# A nanobody against a muconolactone isomerase domain-containing protein

The target is a muconolactone isomerase domain-containing protein from unclassified Ignavibacteria.

Target sequence: MDMKEFMATISLPEVISEEYIERIPAQKEYIGKLVSQKKITSYALSSDKTKLWRTFSVNSKEEIRELLLEFPLYLCMDIEIDGLLFHENTKLLFPQLFFN

Starting nanobody, numbered sequentially like the target: QVQLVESGGGVVQPGRSLRLSCAASGSLSNVRIMGWYRQAPGKQRELVASIRLSTGVTNYADSVKGRFTISRDNSKNTMYLQMNSLKPEDTAVYYCYALSAYFDENGRLQKYEYWGQGTQVTVSS

Here is the predicted structure of the unmutated complex.
Amino acid sequence: MDMKEFMATISLPEVISEEYIERIPAQKEYIGKLVSQKKITSYALSSDKTKLWRTFSVNSKEEIRELLLEFPLYLCMDIEIDGLLFHENTKLLFPQLFFN
Amino acid sequence: QVQLVESGGGVVQPGRSLRLSCAASGSLSNVRIMGWYRQAPGKQRELVASIRLSTGVTNYADSVKGRFTISRDNSKNTMYLQMNSLKPEDTAVYYCYALSAYFDENGRLQKYEYWGQGTQVTVSS
Repeated sequence: MDMKEFMATISLPEVISEEYIERIPAQKEYIGKLVSQKKITSYALSSDKTKLWRTFSVNSKEEIRELLLEFPLYLCMDIEIDGLLFHENTKLLFPQLFFN
Repeated sequence: QVQLVESGGGVVQPGRSLRLSCAASGSLSNVRIMGWYRQAPGKQRELVASIRLSTGVTNYADSVKGRFTISRDNSKNTMYLQMNSLKPEDTAVYYCYALSAYFDENGRLQKYEYWGQGTQVTVSS
């Protein structure tokens, strides 16, 4: 089966609780695992740090839902998932242009 | 819709044990966390113990670590709190708690909390 791509739009809390801070190390570890498995393929954080976008390459919509529900911080987040017809990172397409 | 019914509360002497039960019914497929909260007179409701159903990972308040154990029986949709070495400061109404979470048709995360009616635990000589 072909891999499917999704965008998770994550709204982060404006007020940072002690519970949120305590879970950051576990969140970072879990994200690192998903990046190493090539399941998270890109991400961006808004300049005010309230919004995080993550792209996923997974087998199904059910898979991304399960992955997001295992985020240590998901209870502190509002999350919206959109399917992507296409996702492209131009830096990866033209790496020699950035070095010359 | 999730319904939670507690049982097992009572009056006991310090140092004794009680086991609380919480029977869960209704639409349980999206329940992700279950747990116990308590509220003593004049105090805020506080977490006692919780369990993440997908992993079995538990969390305990510092005041009960080593004395209380949360567990569940998947075949009966029942959660338990074993309370050992009870102290007068454990006197409270104990509430069963459940959190359901799921992604709806529009891909948005929905979260709903459910509470039982509470069962009284009184620890006194």

All structures and binding effects here are a model's predictions, presumably reasonable but not measured.

## CDR1 and the CDR3 loop

Step 1 introduces R32Y+G107D, and predicted affinity falls sharply. In the parent, the best design so far, R32 grazes target L69 and Y74, while G107 forms a backbone hydrogen bond with target I81. The mutant has no reliable pose, so neither mutation can be singled out.

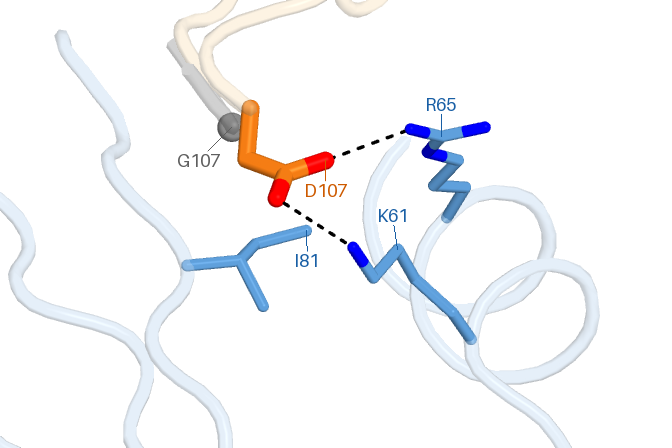
G107D near target K61, R65 and I81, with the old side chain gray, the new one orange and target residues blue. Here and below, any dashes link polar atoms that lie close in one sampled model; the text goes by what most predictions agree on, which may be fewer bonds.

For A101G+L109R in step 2, predicted binding is much lower, and the model again cannot place the binder confidently. In the parent, A101 rests on target Y74, and L109 both packs against target I79 and pairs with its backbone. Removing a methyl group and putting a charge beside isoleucine plausibly weaken these nonpolar contacts.

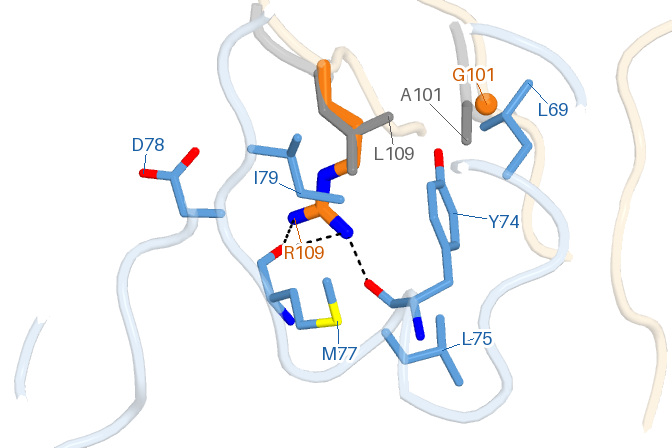
L109R and A101G with target Y74, I79 and their neighbours.

With R32I+L99M+F103L in step 3, the binder likely ranks far below the parent. L99 originally touches target L75, and F103 lies against a largely hydrophobic patch formed by target R65, L68, L69, I79 and I81. Leucine may cover this patch less well, but three mutations and no dependable pose leave the cause open.

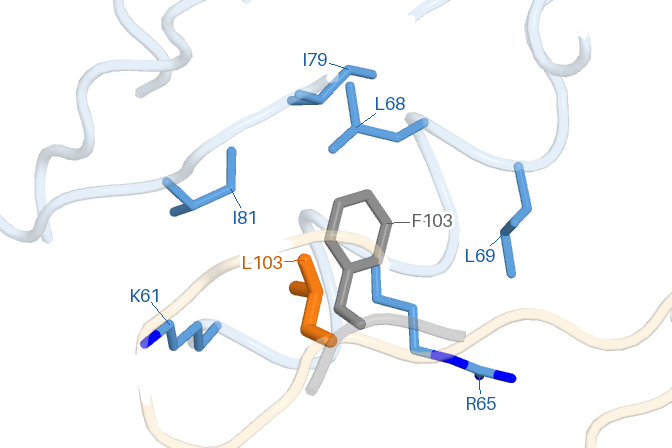
F103L among target R65, L68, L69, I79 and I81.

Judged against the parent, I33N+F103D in step 4 is predicted to weaken binding greatly. No convincing complex emerges. Both mutations make a hydrophobic contact polar, I33 on target L75 and F103 on its patch, and burying such groups is usually costly.

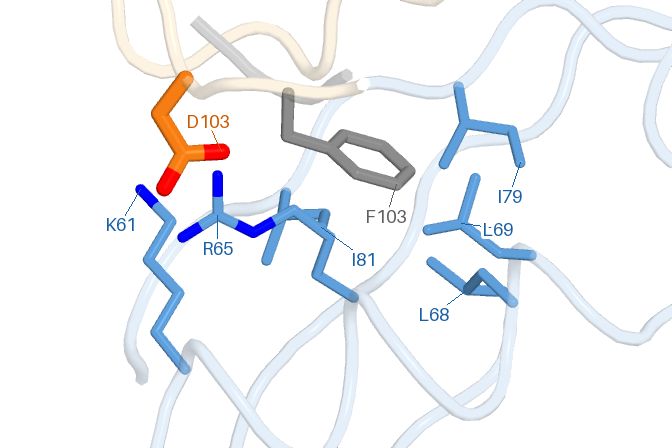
F103D with target K61, R65, L68, L69, I79 and I81.

Step 5 tests R52N+F103L, and computed affinity drops steeply, with no settled pose. R52 in CDR2 sits near the like charge of target R23, but it also leans on target Y74. Any relief from repulsion may be outweighed by poorer packing there or at position 103.

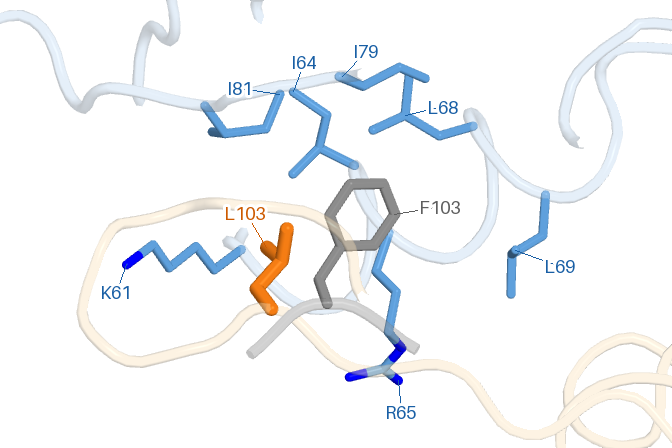
F103L beside target R65, L68, L69, I79 and I81.

For R32F+G107F in step 6, expected binding is far lower. Aromatic rings replace the arginine near target Y74 and the glycine paired with target I81. The pose is too uncertain to show which is poorly tolerated.

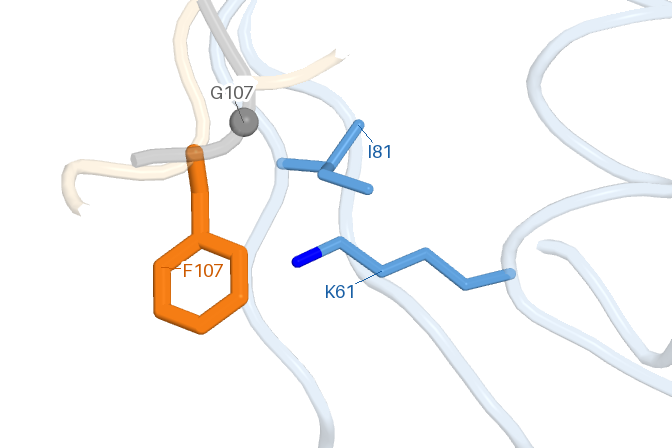
G107F next to target K61 and I81.

## Around target Y74 and L75

With L99H+L109F in step 7, the binder likely ranks below the parent. H99 still touches target L75, and F109 contacts target D78 and I79, but the backbone bond from position 109 to I79 disappears. So do the G107 bond to target I81 and the packing of R108 on target E80.

New contacts elsewhere, including a hydrogen bond from framework Y37 to target E19, do not make up for this. The larger ring may pry CDR3 away from the target strand.

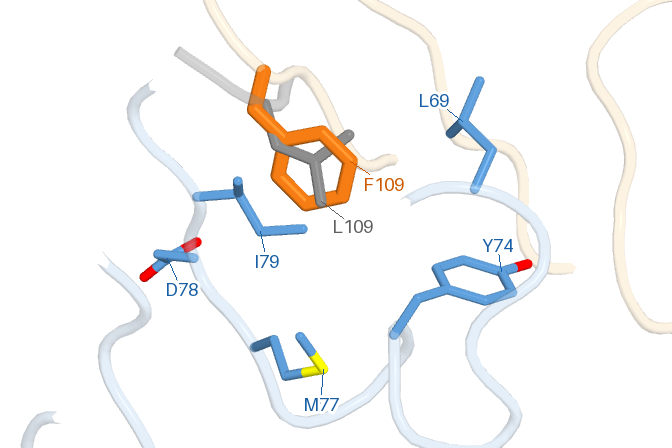
L109F with target Y74, M77, D78 and I79.

Judged against the parent, S29A+V57A+L99N in step 8 improves predicted binding. Positions 29 and 57 make no lasting target contact before or after. Whereas L99 packs only on target L75, N99 keeps that contact and also packs against and hydrogen-bonds to target Y74. A small amide suits a tyrosine, which offers both a ring and a hydroxyl.

Nearby, I33 and K111 also engage target Y74, and R52 gains a salt bridge with target E70. L99N is the likeliest contributor, although it is not tested alone. All three mutations enter the new parent.

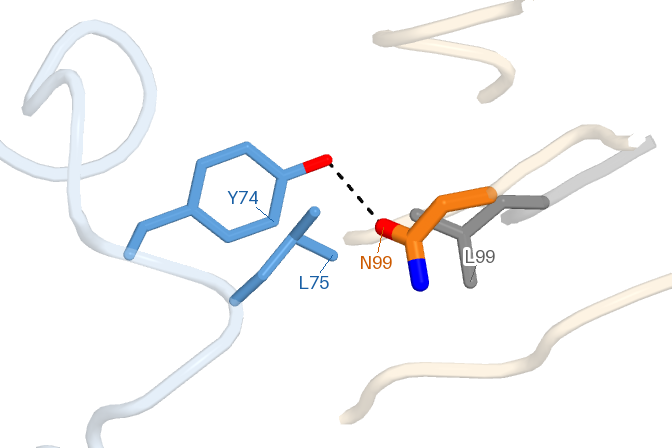
L99N beside target Y74 and L75.

Step 9 makes S54G+Y97F+Y102V, and predicted affinity goes down. G54 cannot supply the serine's hydrogen bond to target E70, and the faint contacts of Y97 with target L75 and Y102 with target L69 vanish. The R52 bridge to E70 also breaks, as do the hydrogen bonds from N99 and K111 to target Y74. Both R52 and K111 find other partners, apparently poor substitutes for that network.

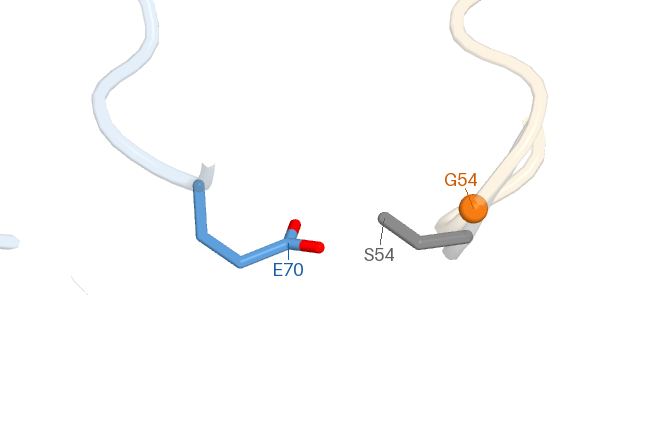
S54G near target E70.

For R32G+K111R in step 10, modelled binding is much lower, and no trustworthy pose remains. In this parent, R32 forms a salt bridge with target E66 and lies against target Y74. K111 hydrogen-bonds to the backbone of target Y74, L75 and M77. Glycine removes the first side chain entirely, and arginine's broad, flat tip may not fit where lysine's compact one does.

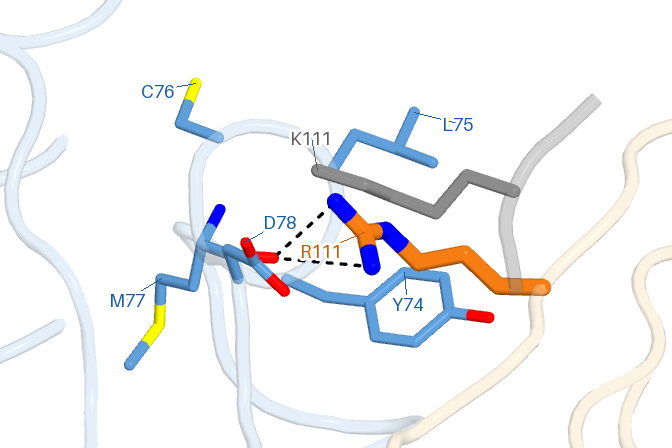
K111R with target Y74, L75, C76, M77 and D78.

## The charged target helices

With N59D+E113D in step 11, the binder likely ranks above the parent. N59 in CDR2 only brushes target E22 and R23, whereas D59 forms a salt bridge with R23, adding a complementary charge at almost the same size. Position 113 has no stable target contact in either form, so the bridge is the more probable explanation. Both mutations are carried forward.

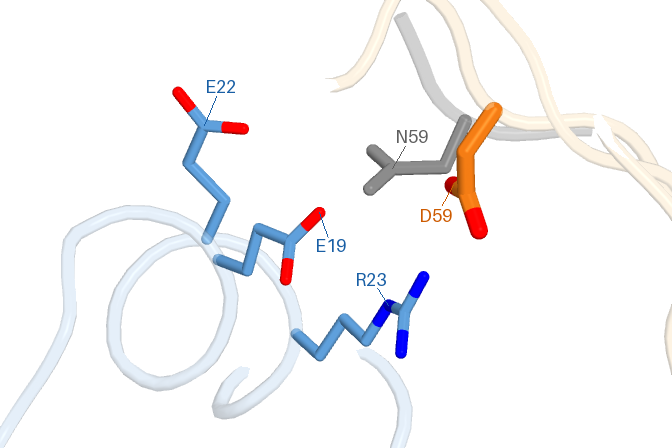
N59D facing target E19, E22 and R23.

Judged against the parent, S50Q+F103V in step 12 greatly diminishes predicted binding. Q50 turns a marginal contact with target R23 into a hydrogen bond, but Y37 loses its bond to target E19. V103 reaches only target R65 and I81, giving up L68, L69 and I79. The loss of hydrophobic coverage probably outweighs the polar gain.

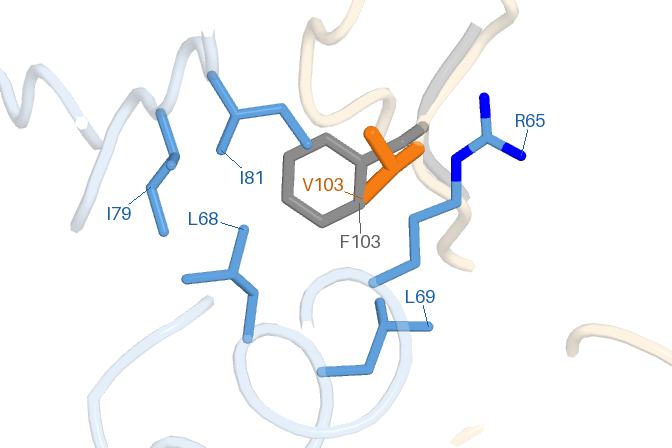
F103V with target R65, L68, L69, I79 and I81.

Step 13 combines S54R+G107D, and predicted affinity rises. R54 trades the serine's hydrogen bond to target E70 for packing on that residue and a salt bridge with target E66. D107 keeps the backbone bond to target I81 and adds salt bridges with target K61 and R65. R32 also gains contacts with target L69 and E70.

Each new charge meets its opposite, so either may help, and both join the parent. G107D also appears in step 1, which suggests that R32Y is the liability there, although the parents differ.

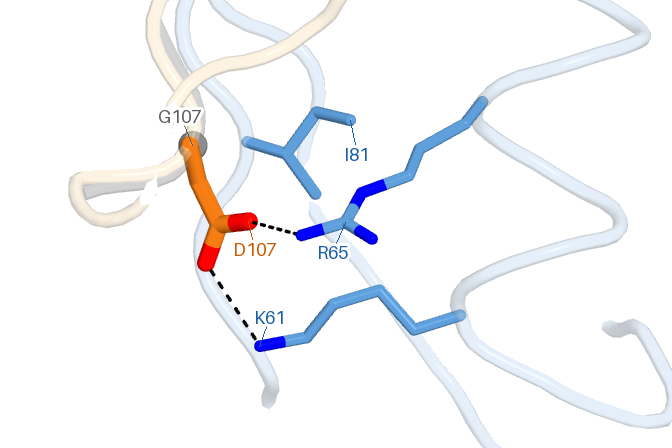
G107D with target K61, R65 and I81.

## CDR3 side-chain packing

For D104E+L109G in step 14, computed binding is far lower. Position 104 goes from skimming target R65 to bonding with it through the binder's backbone. G109 retains the backbone bond to target I79 but has no side chain to pack there. R32 and K111 lose contacts with target Y74, and S50 loses a hydrogen bond to target R23. Backbone pairing alone seems insufficient at position 109.

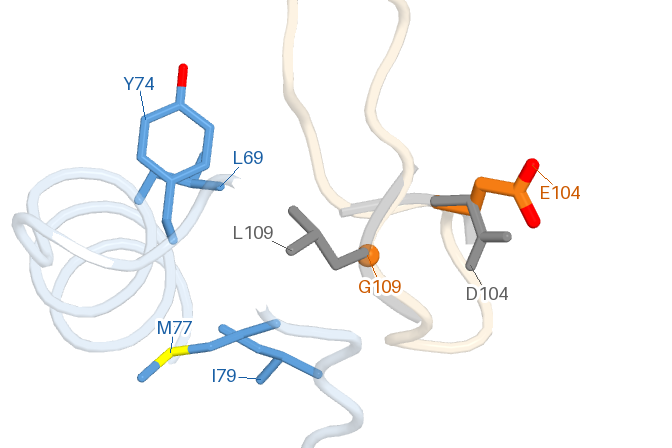
L109G and D104E with target L69, Y74, M77 and I79.

With R32K+I33V+F103D in step 15, the binder likely ranks well below the parent, and its pose shifts. V33 preserves the packing on target Y74 and L75, but K32 loses the arginine's bridges to target E66 and E70 and its contact with Y74. D103 leaves the hydrophobic patch to pair with target K61 and R65, while Y37 parts from target E19. New salt bridges appear not to repay these losses.

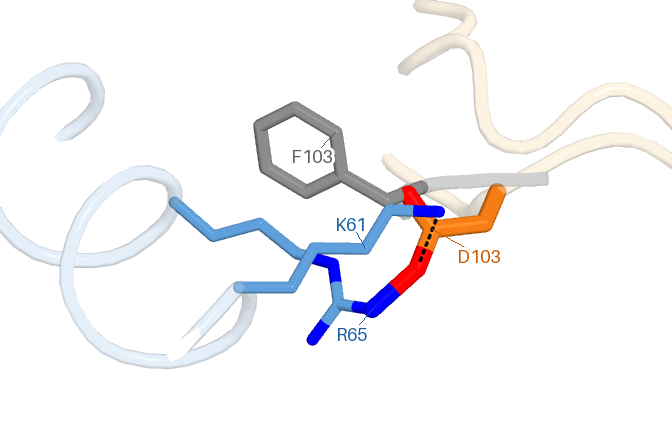
F103D near target K61 and R65, with the old binder laid onto the new pose.

Judged against the parent, R54M+A101L in step 16 is expected to weaken binding substantially. Uncharged M54 loses the bridge to target E66 and scarcely reaches target E70. L101 still contacts target Y74, but R32 no longer does, and I33 comes off target L75. The bulkier leucine may crowd its neighbours, although the lost charge could matter as much.

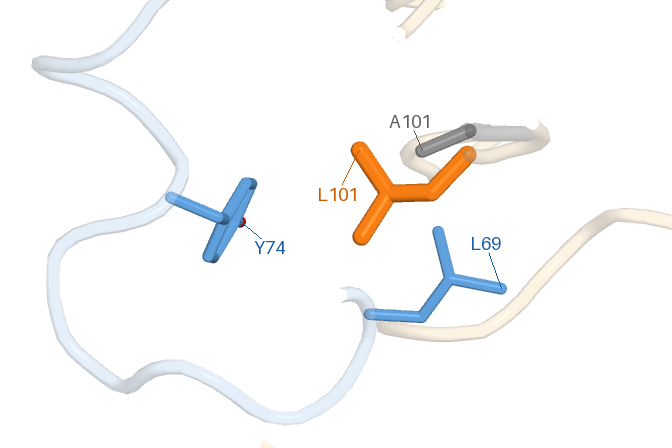
A101L beside target L69 and Y74.

## The assembled interface

The best design comes from step 13 and carries S29A+S54R+V57A+N59D+L99N+G107D+E113D. It has a confidently modelled interface and is predicted to bind far better than the starting nanobody.

Final sequence: QVQLVESGGGVVQPGRSLRLSCAASGSLANVRIMGWYRQAPGKQRELVASIRLRTGATDYADSVKGRFTISRDNSKNTMYLQMNSLKPEDTAVYYCYANSAYFDENDRLQKYDYWGQGTQVTVSS

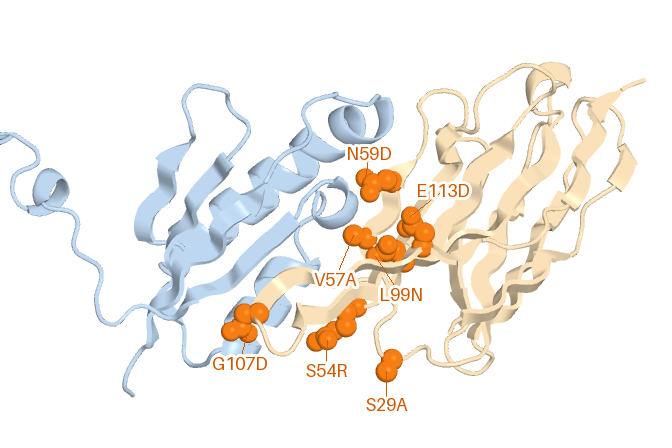
The final complex, with the target pale blue, the binder pale orange and side chains that differ from the start as orange spheres.

The predictions favor a hydrophobic core: a large aromatic residue at binder position 103 over target L68, L69, I79 and I81, and leucine at 109, with the backbones of 107 and 109 paired to the target strand. Around target Y74 and L75, they favor I33, a small A101, a hydrogen-bonding N99 and K111 reaching the backbone.

Around this core they favor matched charges: arginines at 32, 52 and 54 for target E66 and E70, aspartate at 59 for target R23, and aspartate at 107 for target K61 and R65. They disfavor replacing R32, shrinking or charging F103, and changing the size of A101 or L109. Because every step combines mutations, these preferences are inferences, best supported at positions 32 and 103, where varied replacements all accompany large predicted losses.